# Fitting a minibinder to a DUF1579 protein

The binder covers a stretch of β-strands and neighboring loops on a DUF1579 domain-containing protein from Rhodospirillales. This surface mixes aromatic and aliphatic side chains with polar and charged ones. The binder is a helical miniprotein of 65 residues.

Target sequence: MCRIIYRLVVALVLAGTTVTAHKAAHADESQSFLTQEERRNLLVGTWFGETPPTDGGRIQWVVHWKKDGTYSIQFRIYAPDGRTRAHMETGIWGVSGPVYFSATQGWRQGDQMVGTDTAKARFYDAYEILTLKPKLFEYRHYVTGTSYRVRKVRNGFTFPK

Starting binder: MTIKEMVDFLLSNPNAMFAKNVLSIASVKVLREAVKELEKRRKERNTYSVRLVLDVAKVVLKQKE

Folding the sequences together gives this model.
Amino acid sequence: MCRIIYRLVVALVLAGTTVTAHKAAHADESQSFLTQEERRNLLVGTWFGETPPTDGGRIQWVVHWKKDGTYSIQFRIYAPDGRTRAHMETGIWGVSGPVYFSATQGWRQGDQMVGTDTAKARFYDAYEILTLKPKLFEYRHYVTGTSYRVRKVRNGFTFPK
Amino acid sequence: MTIKEMVDFLLSNPNAMFAKNVLSIASVKVLREAVKELEKRRKERNTYSVRLVLDVAKVVLKQKE
């Protein structure tokens, strides 16, 4: 049956402080500080997240954060009985201090992309960065308190079966 | 994810198409529980996001009943 933990709103699987990003590397090659640009560059790439499977099903997503400040995110949604749905969105993103933020600019509807009305506040989201490491990013939505955890994957990553 | 987690996820991305994609594959039991949770959220704070997701959930539920 479902073993759902409402407490998963706070993703605690990987603990760590990442405000300054990486632990100091070897003394002569790394610095203990990361600039805003360096934090942003950590996120550039392909990342994968998923929820645990339960009575509500499972959601998986692959996000591509691009250097030009755009992103695409693909969702795969699973019912407990194995039926699936896909969803896709695009937009813009950035990092400012402890904040990851985004603005959704469009989503797939059938074979077409539908644009958002950027005058609508609901398409803008801000998240507290909880952990930011080379292969791990955890963040929490400021309004809903929902926490997300993603791991960095290769650019050719496909959804696991 | 739990039904409350599913609702949280939908409210964090209040897009009618995303909500439809998530909810359309849910069972009638899950949909009824989601509607109940969304009605509770609406009573607590009647936001556009809650109304949007609740409207989608009710339409999908009616189609399945």

Every structure and binding outcome here comes from computation, and nothing is measured. Each variant is made from the best design so far and compared with it. Mutated residues belong to the binder, and the partners they touch belong to the target.

## 1. Met17Thr

Problem: Met17, in helix 2, rests against the target's His87, Trp107 and Gln109. What does Met17Thr do?

Solution: Predicted binding is much stronger, and the mutation is kept. Thr17 still touches His87 and Trp107 and adds hydrogen bonds to Trp107 and Gln109. Its hydroxyl probably satisfies polar groups that methionine only covers.

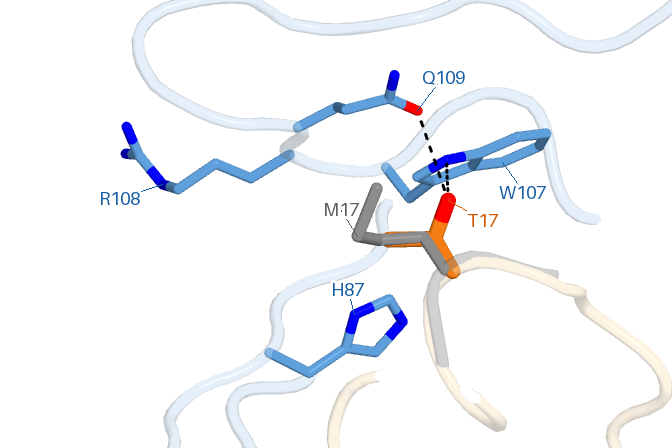
Met17Thr, old side chain gray and new orange, with target His87, Trp107 and Gln109 in blue. The close-ups each come from a single predicted structure, whose polar contacts are dashed; the text counts only contacts that most of the models share.

## 2. Glu5Asn/Phe18Asn

Problem: Glu5 grazes Leu12, while Phe18 lies against Phe75 and His87. How does Glu5Asn/Phe18Asn fare?

Solution: The pair is computed to be highly unfavorable and is dropped. No reliable bound arrangement emerges. Losing the aromatic packing of Phe18 is the likelier cause, though neither mutation is tested alone.

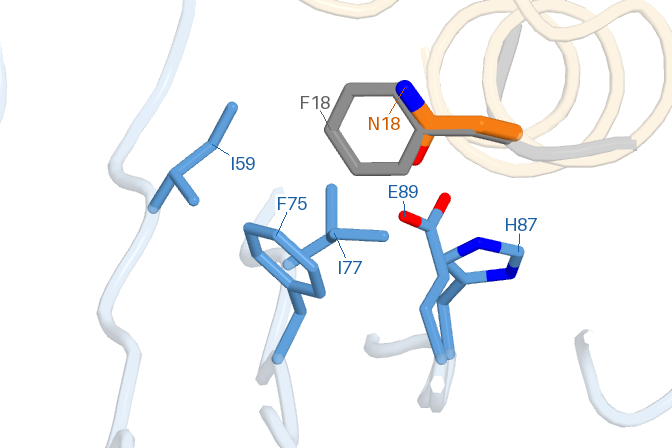
Phe18Asn, overlaid on the earlier design's pose, near target Phe75 and His87.

## 3. Phe9Ile/Val59Lys

Problem: Phe9 touches Thr51, Ile59, Trp61, Phe75 and Tyr148; binder Val59 has no steady partner. What follows from Phe9Ile/Val59Lys?

Solution: The modelled interaction gets stronger, so both mutations stay. Ile9 touches only target Ile59, Lys59 finds no lasting contact, and binder Met6 now meets Gly56. These sparser contacts do not explain the gain.

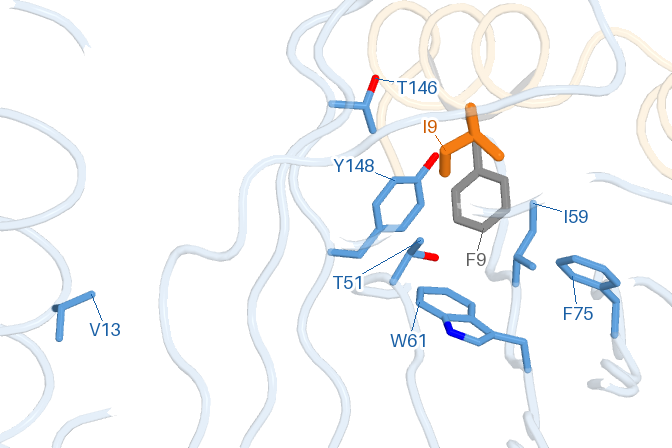
Phe9Ile among target Ile59, Trp61, Phe75 and Tyr148.

## 4. Ser12Gln

Problem: Ser12 sits against His141 and hydrogen-bonds to Thr144 and Thr146. What is the effect of Ser12Gln?

Solution: It is predicted to weaken binding, and serine stays. Gln12 bonds to Tyr127 and Tyr148 in place of the threonines, suggesting that its longer side chain overshoots those hydroxyls.

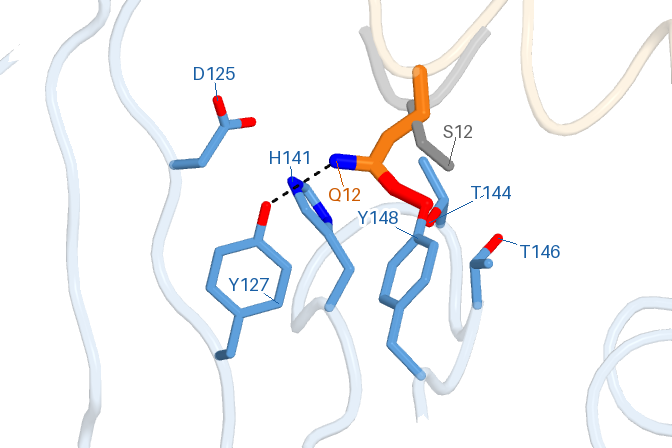
Ser12Gln with target Tyr127, His141, Thr144, Thr146 and Tyr148.

## 5. Ser12Asp/Ala26Tyr

Problem: Ser12 bonds to the two threonines, and Ala26, in a loop, has no regular contact. What happens with Ser12Asp/Ala26Tyr?

Solution: Predicted binding is far weaker, and the variant is discarded. Asp12 bonds to Thr144 and Tyr148. Tyr26 reaches Pro80 and the Gly56 backbone, while binder Met1 and Met6 lose their packing against Gly56. The tyrosine may disturb this target loop, but its effect is not isolated.

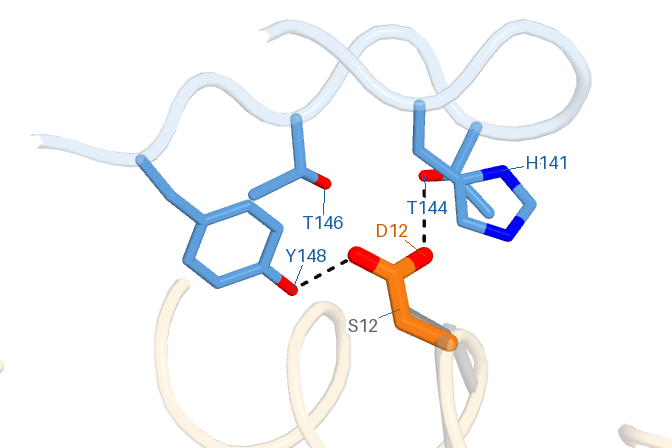
Ser12Asp beside target His141, Thr144, Thr146 and Tyr148.

## 6. Ala26Tyr/Gln63Glu

Problem: Neither Ala26 nor Gln63, in helix 4, consistently touches the target. Does Ala26Tyr/Gln63Glu matter?

Solution: The modelled interaction gets much weaker, so neither mutation is kept. Glu63 makes no steady contact. Tyr26 presses on Thr54 and Gly57, and binder Met1 trades its backbone bonds with Pro52 and Gly56 for one with Pro53. Both Tyr26 variants disturb Met1, which points to crowding at this loop.

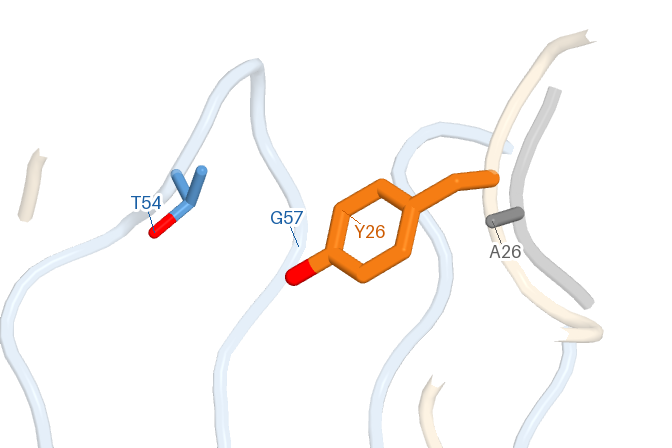
Ala26Tyr next to target Thr54 and Gly57.

## 7. Asn13Arg/Val30Leu

Problem: Loop residue Asn13 hydrogen-bonds to Glu89, and Val30, in helix 3, brushes Asp55. What comes of Asn13Arg/Val30Leu?

Solution: The combination is computed to be strongly unfavorable and is set aside. Arg13 forms a salt bridge with Glu89 and touches Phe75, while Leu30 meets Gly56. Losses elsewhere, including the bond from binder Ser12 to Thr146, may outweigh these additions.

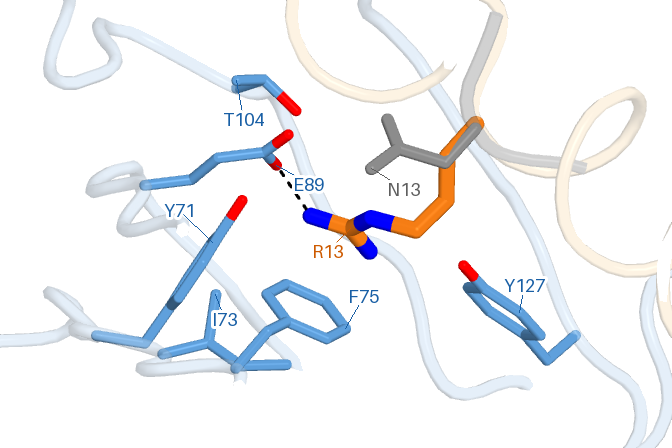
Asn13Arg near target Tyr71, Phe75 and Glu89.

## 8. Met6Lys/Leu52Tyr

Problem: Met6, in helix 1, leans on Gly56, and Leu52, in helix 4, just reaches Arg122. How does Met6Lys/Leu52Tyr compare?

Solution: It is predicted to weaken binding greatly and is not retained. The binder cannot be placed with confidence. A charge beside the target loop or extra bulk in helix 4 could be responsible.

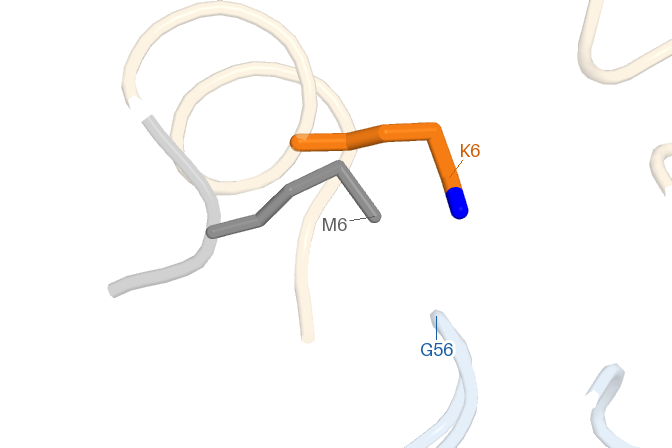
Met6Lys with target Gly56.

## 9. Met1Asn/Asp8Ser

Problem: Met1 nestles against Thr51, Gly56, Gly57 and Ile59, its backbone bonding to the target loop. Asp8 touches Thr146. What does Met1Asn/Asp8Ser change?

Solution: Predicted binding is much weaker, and the pair is rejected. The complex has no dependable geometry. Short, polar asparagine plausibly cannot replace the packing of methionine.

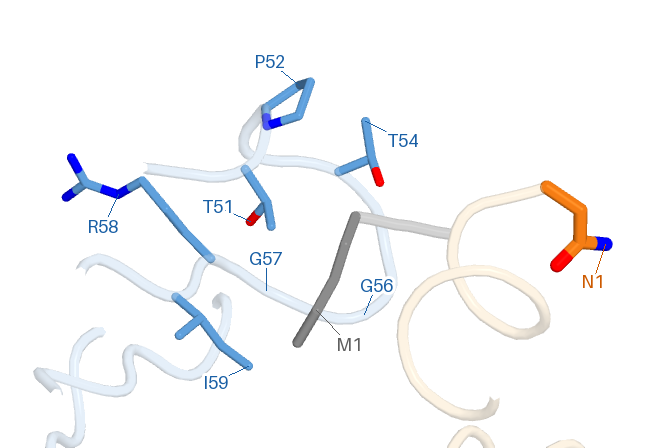
Met1Asn, superimposed on the earlier design's pose, with target Thr51, Gly56, Gly57 and Ile59.

## 10. Asn13Arg

Problem: Asn13 still hydrogen-bonds to Glu89. What does Asn13Arg do alone?

Solution: The modelled interaction gets weaker, and the mutation is not adopted here. Arg13 again pairs with Glu89 and touches Phe75, while binder Met6 leaves Gly56. The salt bridge may not repay the cost of accommodating arginine. The larger drop in variant 7 suggests that Val30Leu adds its own penalty.

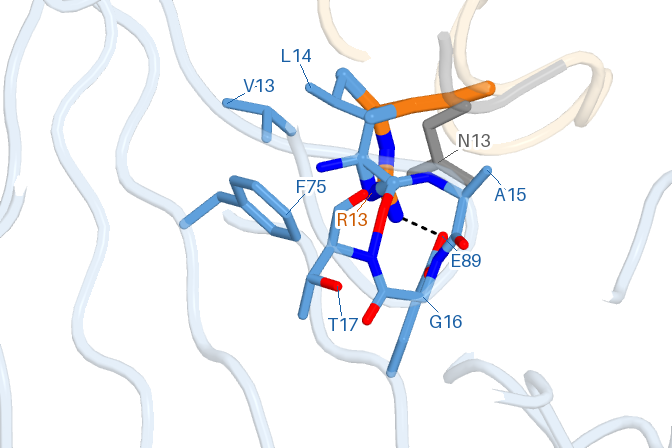
Asn13Arg alongside target Phe75 and Glu89.

## 11. Asp8Ser/Ser12Asp

Problem: In helix 1, Asp8 touches Thr146, while Ser12 contacts His141, Thr144 and Thr146. What results from Asp8Ser/Ser12Asp?

Solution: The pair is computed to be favorable and is carried forward. Ser8 only skims the threonines, but Asp12 hydrogen-bonds to His141, Thr144, Thr146 and Tyr148. Binder Asn15 also gains a bond to Glu89, and binder Ile9 shifts from Ile59 to Tyr148.

A short carboxylate seems well matched to this cluster of hydrogen-bond donors, although neither mutation can be credited alone. The result also casts suspicion on their earlier companions, Ala26Tyr and Met1Asn.

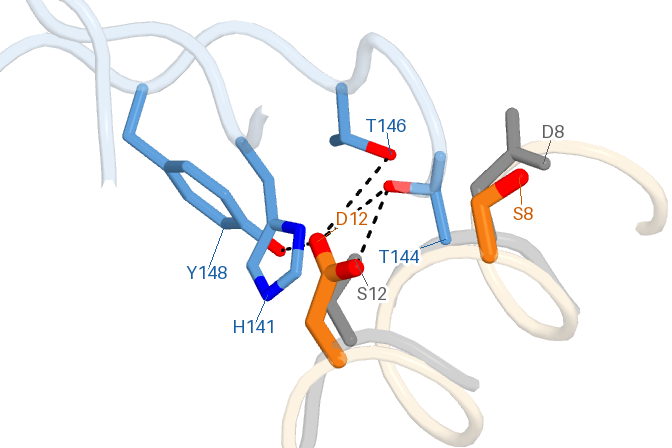
Asp8Ser/Ser12Asp facing target His141, Thr144, Thr146 and Tyr148.

## 12. Met1Ile

Problem: Met1 lies against Thr51, Gly56, Gly57 and Ile59 and bonds to the loop through its backbone. How does Met1Ile fare?

Solution: It is predicted to weaken binding sharply, so methionine remains. Ile1 keeps the same partners and backbone bonds, so its contacts do not explain the drop, though binder Ile3 loses Asp55. A flexible, unbranched side chain may fit better here.

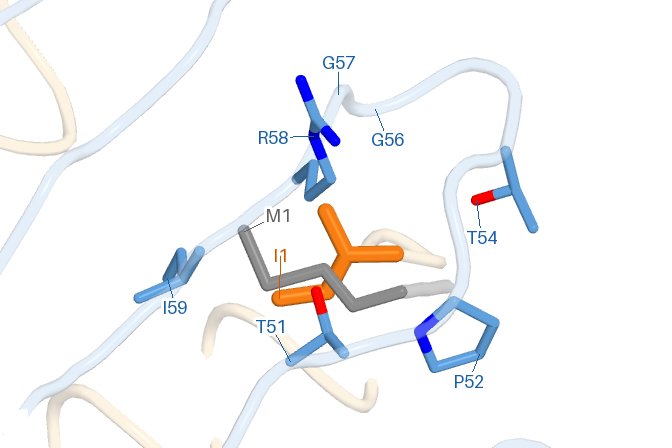
Met1Ile amid target Thr51, Pro52, Gly56, Gly57 and Ile59.

## 13. Asn13Arg

Problem: Asn13, bonded to Glu89, now sits in a binder carrying Ser8 and Asp12. What does Asn13Arg do in this setting?

Solution: Predicted binding is stronger, and arginine joins the best design so far. Arg13 forms the Glu89 salt bridge and lies against both Glu89 and Phe75, with nothing lost elsewhere. Only Asp8Ser/Ser12Asp distinguishes this from variant 10, so the benefit depends on that background. Perhaps neighboring Asp12 steadies the loop or balances the added charge.

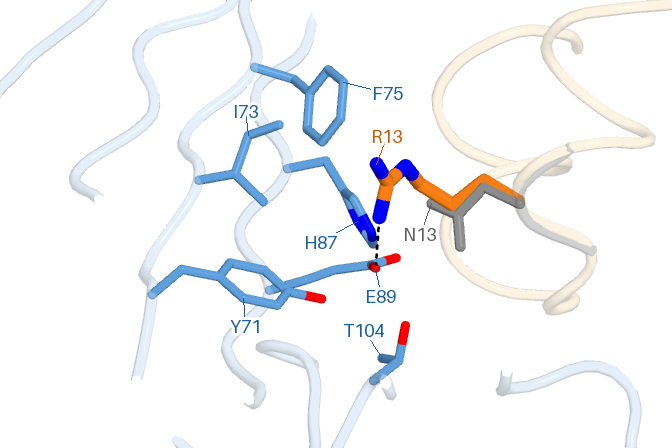
Asn13Arg with target Phe75, His87 and Glu89.

## 14. Ile3Phe/Leu52Met

Problem: Ile3 rests on Asp55, and Leu52 lightly touches Arg122. What about Ile3Phe/Leu52Met?

Solution: This variant is computed to be unfavorable and is left behind. Neither new side chain holds a target contact, and binder Pro14 and Asn21 lose hydrogen bonds to Arg122 and His87, respectively. The binder may sit a little differently as a whole.

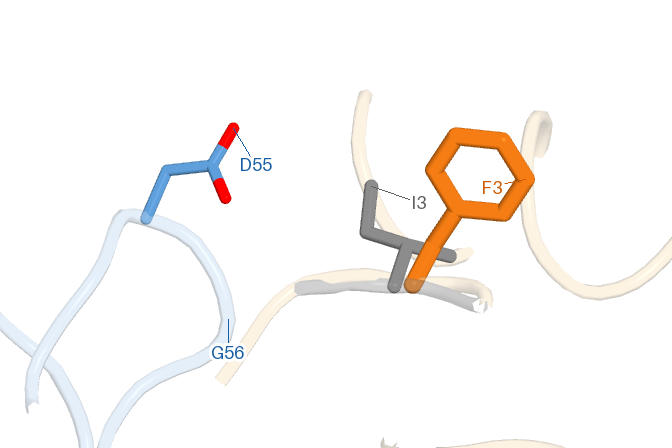
Ile3Phe near target Asp55 and Gly56.

## 15. Arg13Val/Val30Tyr

Problem: Arg13 engages Phe75 and Glu89, while Val30 hardly reaches Asp55. Where does Arg13Val/Val30Tyr lead?

Solution: The modelled interaction gets far weaker, and both mutations are dropped. Val13 cannot form the salt bridge and scarcely meets either partner. Tyr30 contacts Asp55 and Gly56, while binder Met1 loses its hold on Gly56. The missing charge pair and crowding at the loop could both contribute.

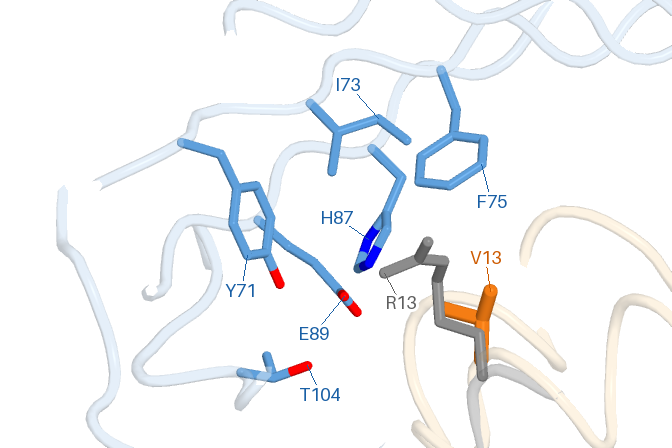
Arg13Val opposite target Phe75 and Glu89.

## 16. Ser8Gln/Phe18Met

Problem: Ser8 grazes Thr144 and Thr146, and Phe18 sits on Phe75 and His87. What is the effect of Ser8Gln/Phe18Met?

Solution: Predicted binding is weaker, so the pair is not kept. Gln8 remains peripheral. Met18 touches Phe75, Ile77 and His87, but binder Arg13 loses its packing against Phe75 and Glu89. A rigid ring may organize this patch better, though Gln8 could share the blame.

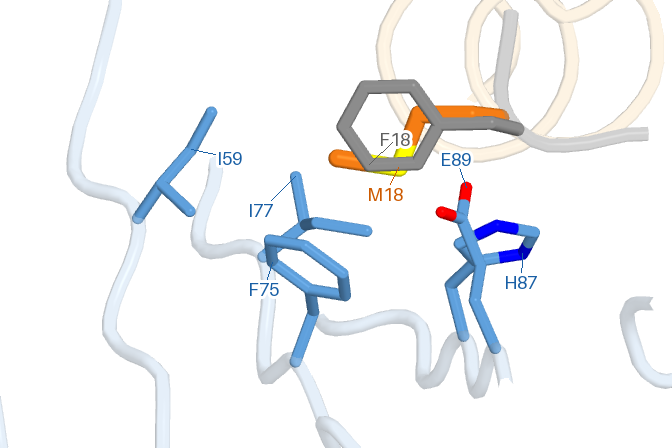
Phe18Met with target Phe75, Ile77 and His87.

## The final design

Variant 13 is the best overall, carrying Asp8Ser/Phe9Ile/Ser12Asp/Asn13Arg/Met17Thr/Val59Lys. Its predicted binding is much stronger than that of the starting binder, and its interface is modelled with confidence.

Final sequence: MTIKEMVSILLDRPNATFAKNVLSIASVKVLREAVKELEKRRKERNTYSVRLVLDVAKKVLKQKE

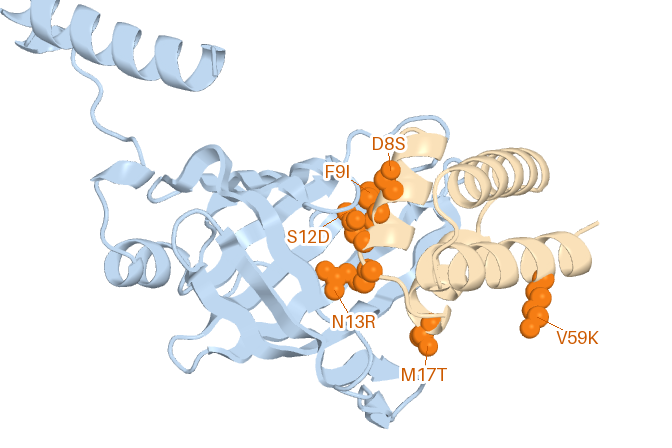
The whole final complex, target pale blue and binder pale orange, with side chains that differ from the start as orange spheres.

## What this target wants from a binder

The predictions favor methionine at binder position 1, tucked against the target loop from Pro52 to Gly57. Along the strands they favor hydrophobic packing, apparently with an aromatic ring at position 18 against Phe75 and His87. Binder Val22 and Ile25 extend this packing over Ile77, although neither is varied. Isoleucine suffices at position 9, tested together with Val59Lys.

Around these contacts, the predictions favor matched polar groups. The clearest case is threonine at position 17, beside Trp107. Aspartate at 12, accompanied by serine at 8, suits the hydroxyls of Thr144, Thr146 and Tyr148. Arginine at 13 pairs with Glu89, but is computed to help only once those two mutations are present.

The models argue against replacing binder Met1 or Phe18, placing glutamine at 12, or enlarging positions 26 and 30 toward the target's Gly56 loop. Both variants that alter binder Leu52, with Ile3 or Met6, are also disfavored. Much of this evidence comes from paired mutations, so blame for any one of them remains tentative.